The target is a DUF4145 domain-containing protein from Variovorax.

Target sequence: MTDNNLPPLPPIGQDVLYARVVAQFGGPDGLMRHVQARHAEFQSVWGQDSVELGQVLHAHLVVEFFLTEYLKHLFPGLDMDKLGLRYGQKVRMLPTDRSMLSAMVPGLNALGTIRNRLAHVRRVQISKDDVQAIVNVDPYTTLVGFSGSIDLAVATPLEIVLSFAQWAAGSLHSASDPTHERWAFAADPTRAVPGYEHFLPDAPFEGVPGVGRRPGLTG

Starting minibinder: SERLKAIKKQFIITMFELKKIYKKNKVLSKSQTEFLMIPFMLIFLGLIPRVEDEEGITEEDDEDVEVEVESEEQAEDMKAFNDFFKRMRKLR

Folding the sequences together gives this model.
């Protein structure tokens, strides 16, 4: 009605409307084939396993949460919430030393790739190839192999992703612990802890429980 | 070095004791026990390179450390930890 003075178009009768639609698709069968093809394409996206997608999205969010908390710990002068960094940028901020946190980086990158594929492509299942970087994260596979919380030889790729995410998030959370020095002191067997002197290398002092360090430990 | 050997042995012993607590008491789930193991692994993986840096690089053999084992399972786990230590060192 941009011309303002033109009369309204007459309404199309329902029988005429149907005939015109059918004609656009080359007949009733053509229309049905089109609708069925469009519906199948819709279902290939809508019918994705929402439980599996929800599990991976949740795991990725938890890992990113603890990754962000750890980066705040490393860089207390940065306002991480205002920087608006993407997950991949946060992963690249992790140290490049020989620590557990640097060792997890290829697995963190794989987690991000998996999450993106599940969110943006139709009917993608997680494959063994998708988790190859994860099963090569030595601190992860050593710990879960020892604990037995997952059997990597028979686990599905989804189970591996969720297991790794839990380990990575737990590791980032532990690395943010301000009491880290207490753990480091306790873990060094060359340092005396009252009541635990018998764990020191070499013969311990003649022991009254809780008495003294061994002076002059050699190693 | 002797300090490095002691740290590796202490790690293995600590992990064995944590696993025993789970098996004996059932107070912690397998998942909770693994979560408790994480900070020990984090700390020991930080200590090993720190001691290597402090004491200098010697002609390091890749000799396995040995701790007293109570089962074939522990013997296999000890071997897995020794192999893990070698792999982590080679990543330098």
């Amino acid at each position: 009605m941009t011309d303002n003075n033109l009369p309204p178009l007459p309404p199309i009768g329902q029988d005429v409307l149907y005939a015109r639609v059918v004609a656009q698709f080359g007949g009733p069968d053509g229309l049905m084939r089109h609708v069925q093809a469009r519906h199948a394409e819709f279902q290939s996206v809508w019918g994705q396993d929402s439980v599996e997608l929800g599990q991976v999205l949740h795991a990725h969010l938890v890992v990113e949460f603890f990754l962000t908390e750890y980066l705040k710990h490393l860089f207390p002068g940065l306002d991480m919430d205002k920087l608006g960094l993407r997950y991949g940028q946060k992963v690249r901020m992790l140290p490049t030393d020989r620590s557990m946190l640097s060792a997890m980086v290829p697995g963190l990158n794989a987690l991000g790739t998996i999450r993106n594929r599940l969110a943006h492509v139709r009917r993608v299942q997680i494959s063994k190839d998708d988790v190859q970087a994860i099963v090569n994260v030595d601190p992860y596979t050593t710990l879960v192999g020892f604990s037995g919380s997952i059997d990597l030889a028979v686990a599905t790729p989804l189970e591996i992703v969720l297991s790794f995410a839990q380990w990575a998030a737990g590791s980032l959370h532990s690395a943010s612990d301000p009491t880290h020095e207490r753990w480091a002191f306790a873990a060094d067997p060359t340092r005396a802890v009252p009541g635990y002197e018998h764990f020191l290398p070499d013969a311990p002092f003649e022991g009254v429980p809780g008495v003294g360090r061994r002076p002059g430990l050699t190693g | 070095s002797e300090r490095l050997k002691a740290i590796k042995k202490q790690f293995i012993i600590t992990m064995f004791e944590l696993k025993k607590i789970y098996k004996k008491n059932k107070v912690l789930s397998k998942s909770q026990t693994e979560f408790l193991m994480i900070p020990f692994m984090l700390i020991f993986l930080g200590l090993i390179p720190r001691v290597e840096d402090e004491e200098g690089i010697t002609e390091e053999d890749d000799e396995d450390v040995e701790v007293e084992v109570e089962s074939e399972e522990q013997a296999e786990d000890m071997k897995a930890f020794n192999d893990f230590f070698k792999r982590m060192r080679k990543l330098r």

All structures and outcomes here come from computational prediction, and none has been tested experimentally.

## Variant 1: Met15 to Glu

The binder's Met15, in helix 1, packs against target Phe146. With Glu there, the predicted hold on the target is far looser. No reliable bound arrangement emerges, probably because a carboxylate is costly to bury against an aromatic ring. The starting design remains the template.

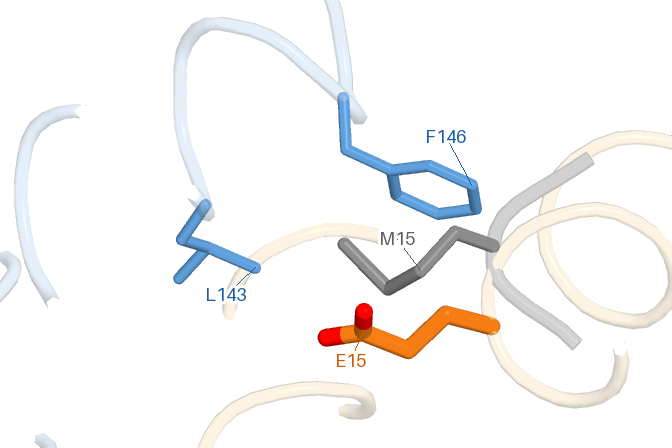
Met15 to Glu near target Leu143 and Phe146, with the old side chain gray, the new one orange and target residues blue. Only one of the repeated predictions is pictured each time, with dashes for its possible hydrogen bonds; the text goes by what most predictions agree on, which may be fewer bonds.

## Variant 2: Glu2 to Thr, Phe81 to Gln

Binder Glu2 has no consistent target contact, while Phe81 in helix 3 lies against target Thr142 and Phe146. The model gives impaired binding for the pair, so both are dropped. Thr2 stays off the interface, and Gln81 retains only Phe146. Lost aromatic packing is the likelier cause, though neither substitution is tried alone.

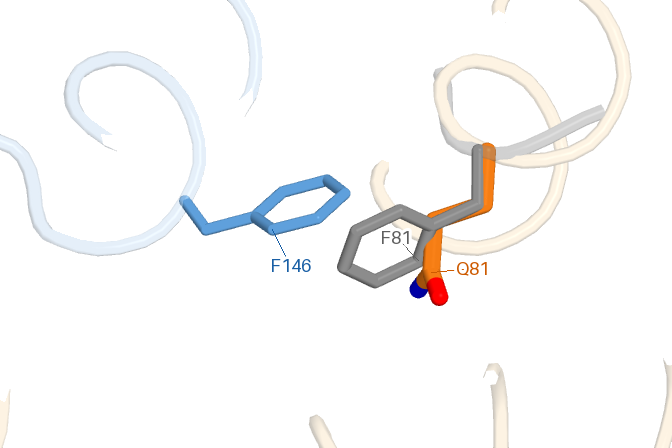
Phe81 to Gln beside target Phe146, with the old binder overlaid on the new pose.

## Variant 3: Lys19 to Ile, Arg87 to Glu

Binder Lys19 rests on target Phe146 and hydrogen-bonds to its backbone, and binder Arg87 forms a salt bridge with target Asp138. Together the substitutions are predicted to be detrimental, and the template stands. Ile19 keeps the packing without the hydrogen bond, while Glu87 puts a negative charge next to Asp138. Either could hurt.

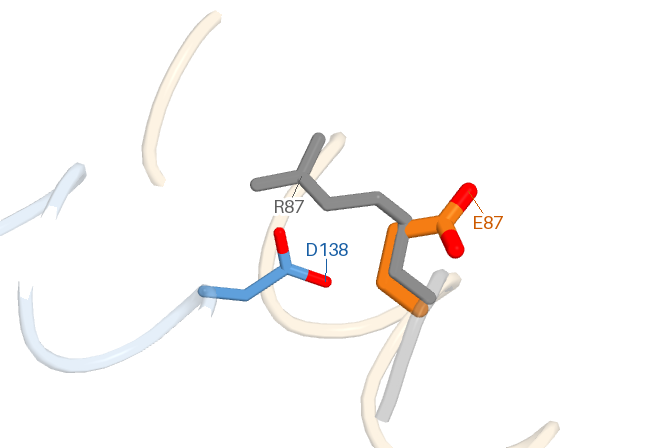
Arg87 to Glu beside target Asp138, with the old binder overlaid on the new pose.

## Variant 4: Leu42 to Glu

Binder Leu42, in helix 2, sits against target Met100, Ser174 and Ala175. Putting Glu into the template leaves its predicted grip about the same, and Leu stays. Glu42 keeps those neighbors, adds target His180, and hydrogen-bonds to Ser174 and the Ala175 backbone. The binder shifts, gaining a salt bridge from its Arg50 to target Glu181 but losing some packing at its Pro39, Ile43 and Leu45. The gains and losses may cancel.

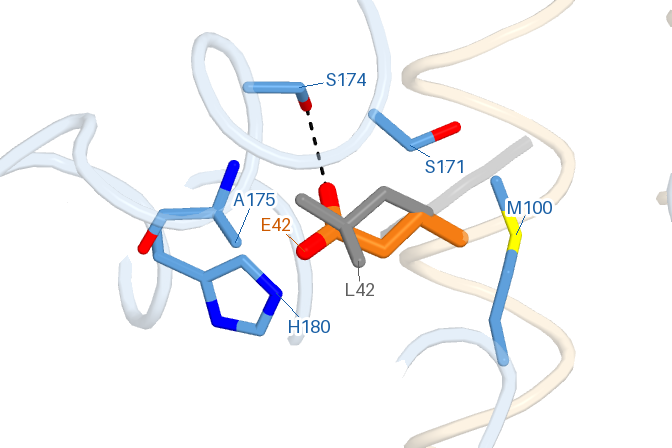
Leu42 to Glu among target Met100, Ser174, Ala175 and His180.

## Variant 5: Gln10 to Thr, Arg92 to Gln

Binder Gln10 touches target Pro189, and the terminal Arg92 lies against target Arg98, positive beside positive. The computed hold is neither appreciably tighter nor looser, so neither substitution is kept. Thr10 loses its contact, Gln92 only grazes Arg98, and a shift takes binder Ile43 off target Ala187. Relief of the repulsion may offset the lost packing.

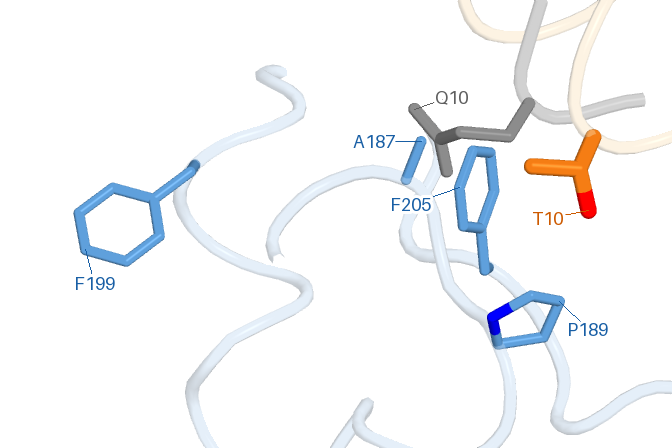
Gln10 to Thr near target Ala187 and Pro189.

## Variant 6: Arg3 to Lys, Ile43 to Tyr

Binder Arg3 just brushes target Thr190, while Ile43 in helix 2 packs against target Trp183, Ala184 and Ala187. The model gives improved binding, and this variant becomes the template. Lys3 settles onto Thr190. Tyr43 keeps Ala184 and trades its other partners for target Glu181 and Asp188, hydrogen-bonding to the latter. Either substitution could account for the gain.

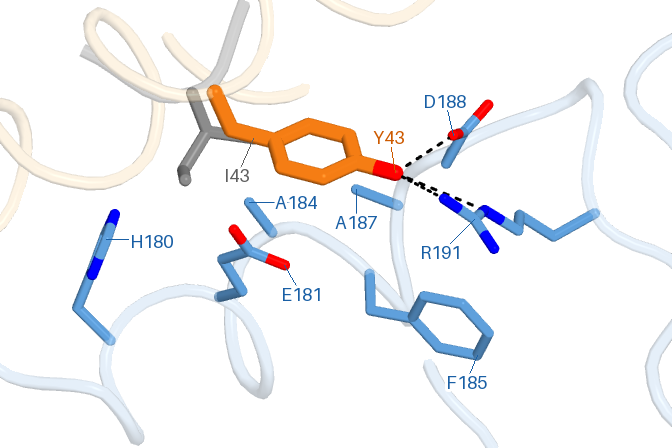
Ile43 to Tyr near target Glu181, Ala184, Ala187 and Asp188.

## Variant 7: Lys3 to Asn, Arg50 to Trp

Binder Lys3 contacts target Thr190, and binder Arg50 has no regular partner in this template. For predicted binding the pair is roughly neutral, and it is not carried forward. In a shifted pose, Asn3 packs and hydrogen-bonds with target Tyr196, Trp50 skims target Phe199, and binder Phe35 leaves target Gly170. This looks like an even exchange of contacts.

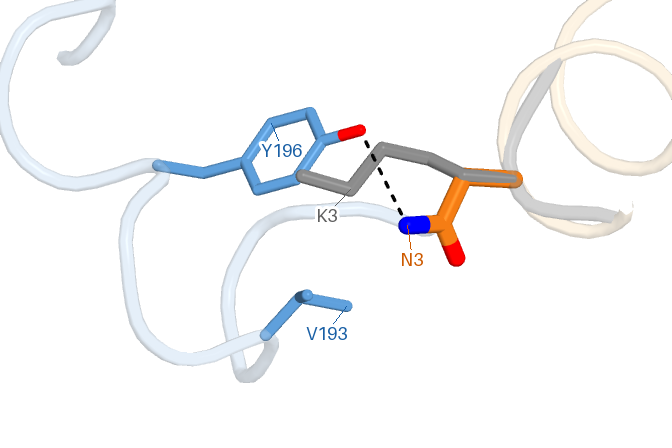
Lys3 to Asn near target Val193 and Tyr196, with the old binder overlaid on the new pose.

## Variant 8: Met41 to Val

Binder Met41 reaches from helix 2 to target Met100, Pro139 and Leu143. Substituting Val loosens the template's predicted grip, so Met stays. Val41 touches only Met100, while binder Ile38 loses target Trp167 and binder Met88 loses Pro139. A short, branched side chain apparently cannot span this hydrophobic patch.

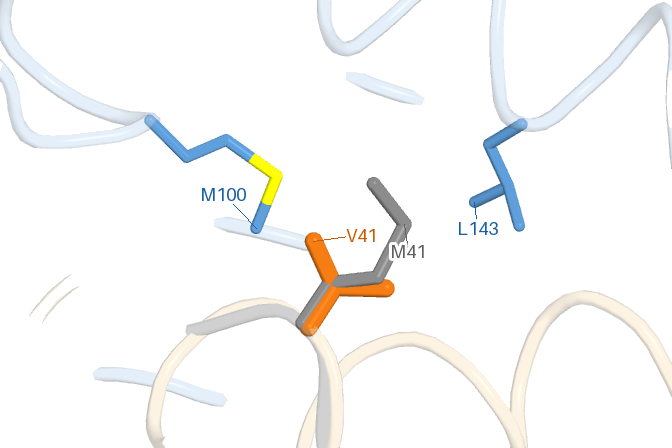
Met41 to Val near target Met100 and Leu143, with the old binder overlaid on the new pose.

## Variant 9: Pro39 to Lys

In the template, binder Pro39 in helix 2 makes only glancing contact with target Ser174 and His180. With Lys, the predicted hold is tighter, and this becomes the new template.

Lys39 lies along target Ser174 and Trp183 and forms a salt bridge with target Asp177. Lysine plausibly suits the site because its carbon chain packs while its tip reaches the acid, and removing a proline may also steady the helix. The binder shifts, so its Ile38 gains target Leu143 and its Met41 gains target Thr142. Some contacts go, including the hydrogen bond from binder Ser31 to target Gln166.

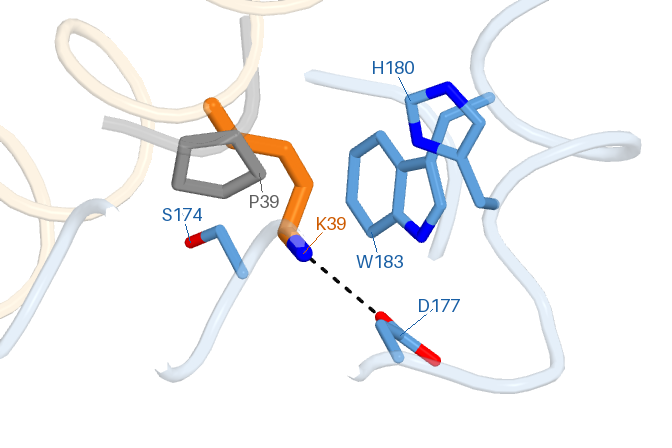
Pro39 to Lys among target Ser174, Asp177, His180 and Trp183.

## Variant 10: Tyr43 to Phe

After that shift, binder Tyr43 only grazes target His180 and Ala184. The model gives essentially unaltered binding with Phe, and the template keeps Tyr. Phe43 packs against target Ala184 and Asp188. The hydroxyl no longer has a hydrogen bond to the target, which may be why removing it costs nothing evident.

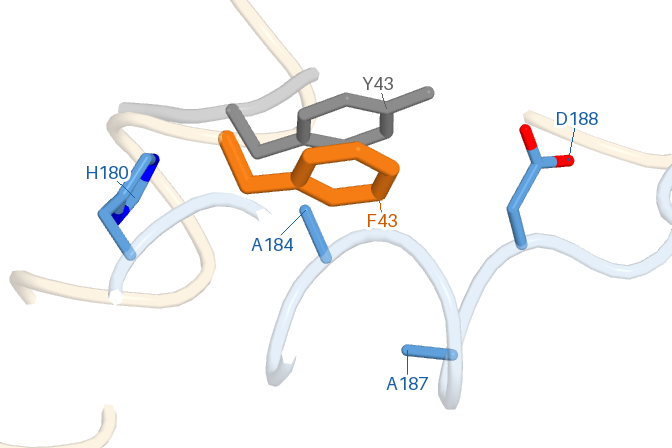
Tyr43 to Phe near target His180, Ala184 and Asp188.

## Variant 11: Phe84 to Pro

Binder Phe84, in helix 3, covers target Asp138, Pro139 and Thr142. Pro is predicted to be severely detrimental and is discarded. The model finds no convincing complex. Proline removes a broad packing surface and a backbone hydrogen-bond donor, so both interface and helix probably suffer.

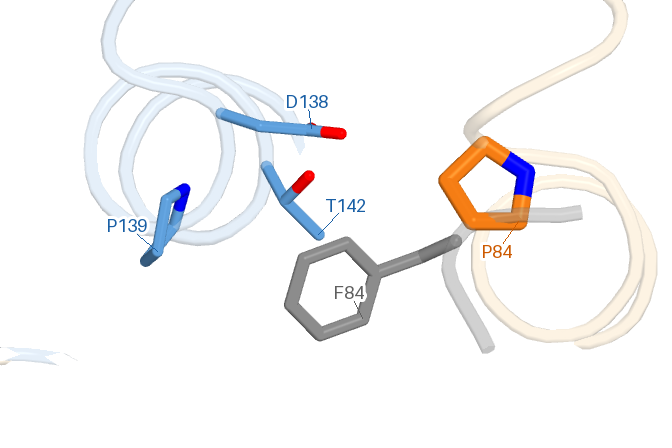
Phe84 to Pro near target Asp138, Pro139 and Thr142, with the variant overlaid on the earlier design's pose.

## Variant 12: Lys19 to Val

Binder Lys19 still packs against target Phe146 and hydrogen-bonds to its backbone. Placing Val in the template loosens its computed grip, so Lys stays. Val19 keeps the packing but loses the bond, as Ile did, and binder Phe35 leaves target Gly170. Both results suggest that this position needs a long side chain with a hydrogen-bond donor.

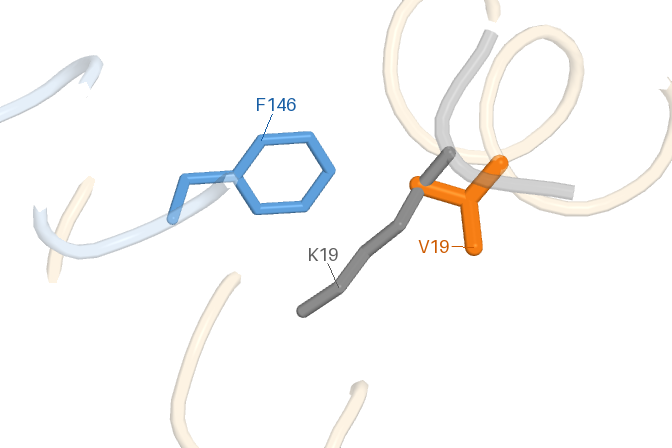
Lys19 to Val beside target Phe146.

## Variant 13: Ala6 to Val, Glu34 to Asp

Binder Ala6 brushes target Pro189, while Glu34 in helix 2 rests on target Leu143 and hydrogen-bonds to target Ser147 and Ser149. The pair's predicted hold is looser, and the template stands. Val6 packs against Pro189 and binder Lys30 bonds to the Ser147 backbone, but Asp34 hardly reaches either serine and binder Phe35 loses target Gly170. Asp, one carbon shorter, is the likelier cause, though it is not tested alone.

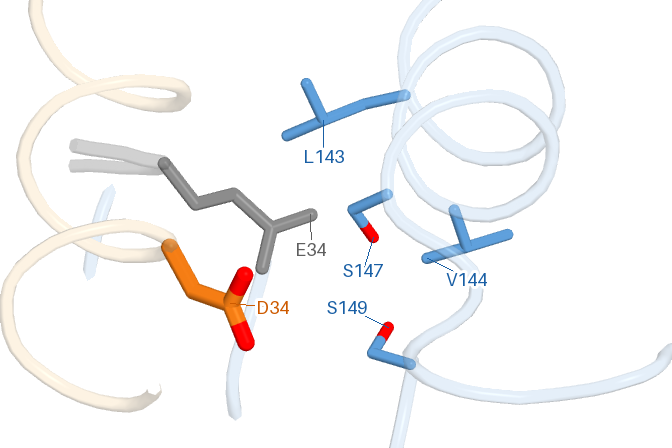
Glu34 to Asp near target Leu143, Ser147 and Ser149.

## Variant 14: Tyr43 to Ile

Binder Tyr43 remains in light contact with target His180 and Ala184. The model gives improved binding with Ile, the starting residue, and this variant becomes the template. Ile43 packs against target Trp183 and Ala184, which neither Tyr nor Phe manages for Trp183. A compact aliphatic side chain seems to fit the pose adopted with Lys39. The earlier gain may therefore have come from Lys3, or Tyr may have suited only the earlier pose.

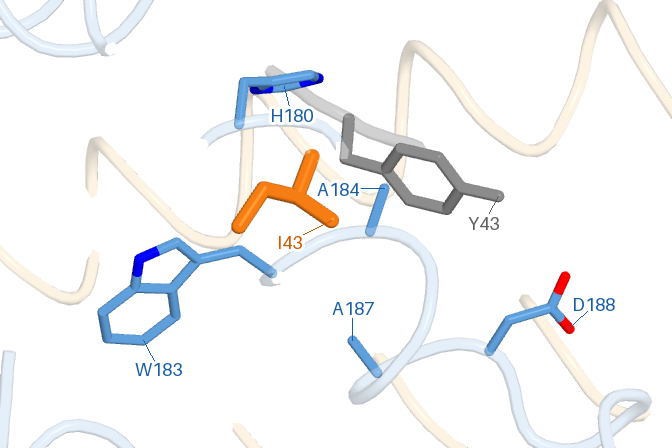
Tyr43 to Ile near target His180, Trp183 and Ala184.

## Variant 15: Ile21 to Leu

Binder Ile21, in helix 1, has no persistent target contact. For predicted binding, Leu is strongly detrimental, so Ile stays. No dependable pose is found, and the interface contacts do not explain why. The different branching might disturb the binder's own packing.

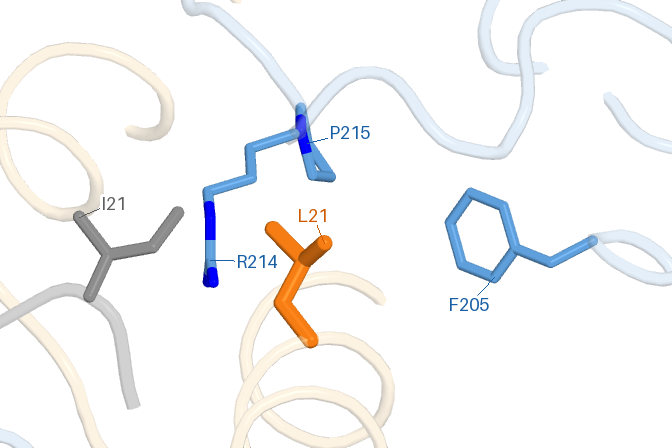
Ile21 to Leu near target Phe205, Arg214 and Pro215, with the variant overlaid on the earlier design's pose.

## Variant 16: Leu42 to Phe

Binder Leu42 now contacts target Met100, Ser174, Ala175 and His180. Putting Phe into the template loosens its predicted grip, and Leu is retained. Phe42 adds target Leu101, and binder Leu91 gains a backbone hydrogen bond to target Arg98. However, binder Phe35, Met37 and Lys39 lose target Gly170, Leu143 and Ser174, respectively. Since the slimmer Glu is tolerated in an earlier template, the ring's bulk may be displacing helix 2.

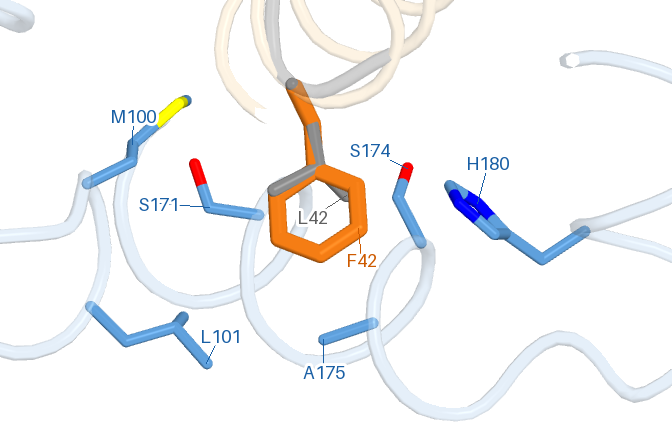
Leu42 to Phe among target Met100, Leu101, Ser174, Ala175 and His180.

## Variant 17: Glu17 to Leu

Binder Glu17, in helix 1, only skims target Pro215. With Leu, the computed hold is much looser, and the template stands. The model cannot place the binder with confidence. So faint a contact does not explain this, although Glu17 may matter within the binder itself.

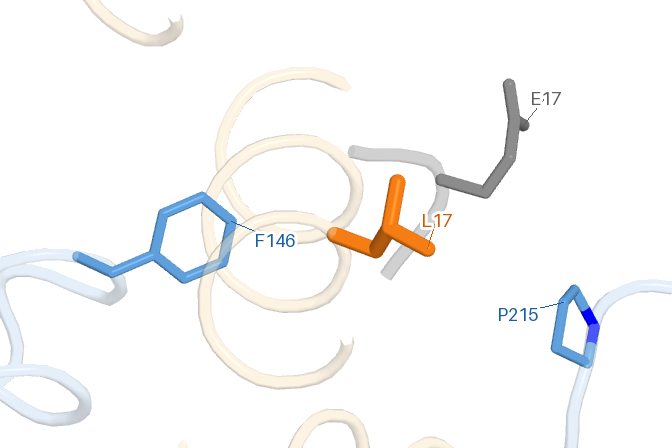
Glu17 to Leu near target Phe146 and Pro215, with the variant overlaid on the earlier design's pose.

## Variant 18: Leu42 to Ile, Phe81 to Thr

Binder Leu42 sits among target Met100, Ser174, Ala175 and His180, and binder Phe81 covers target Thr142 and Phe146. The model gives greatly impaired binding, so both substitutions are dropped. Ile42 retains only Met100 and Thr81 only Phe146. Neighboring contacts rearrange, with binder Met37 losing Phe146 and binder Lys39 losing Ser174. Both new side chains branch close to the backbone and probably lack reach, but their effects cannot be separated.

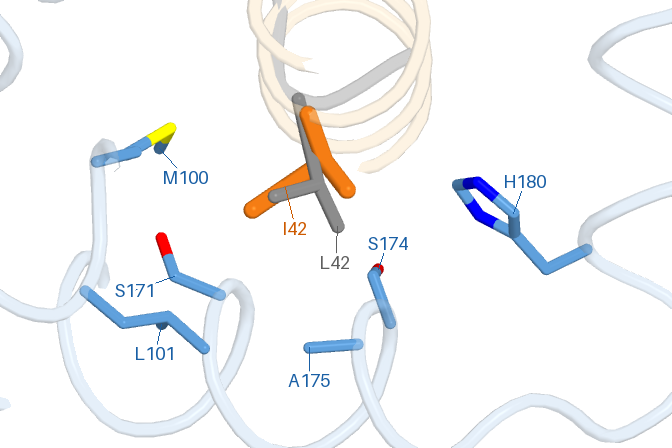
Leu42 to Ile among target Met100, Ser174, Ala175 and His180.

## What the target wants

The best design overall is variant 14: SEKLKAIKKQFIITMFELKKIYKKNKVLSKSQTEFLMIKFMLIFLGLIPRVEDEEGITEEDDEDVEVEVESEEQAEDMKAFNDFFKRMRKLR

It differs from the start only by Arg3 to Lys and Pro39 to Lys, yet it is predicted to bind far better, with a confidently modelled interface.

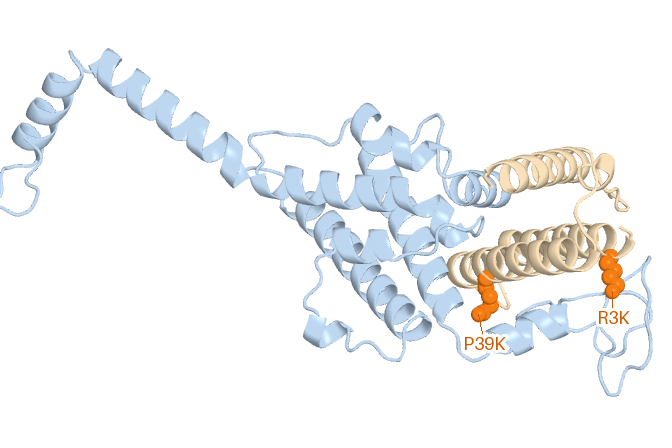
The final complex, with the target pale blue, the binder pale orange and side chains that differ from the start as orange spheres.

The predictions favor a hydrophobic face centered on binder helix 2. Binder position 41 needs the reach of Met across target Met100, Pro139 and Leu143. Position 42 suits Leu and tolerates Glu, and with Lys39 present, position 43 prefers Ile against target Trp183 and Ala184. Binder Met15 and Phe81 help enclose target Phe146, while binder Phe84 covers target Pro139 and Thr142.

Around that face, the predictions favor long polar side chains: binder Lys39 for target Asp177, and binder Lys19 for the target Phe146 backbone. Binder Glu34 at the target's Ser147 and Ser149, and binder Arg87 at target Asp138, also look worth keeping, although the evidence for them, as for Phe81 and Lys3, comes only from paired substitutions.

The predictions argue against shortening these side chains, putting Glu at binder position 15, a ring at 42, or proline at 39 or 84. They also favor leaving binder Glu17 and Ile21 alone, even though these make little or no contact with the target.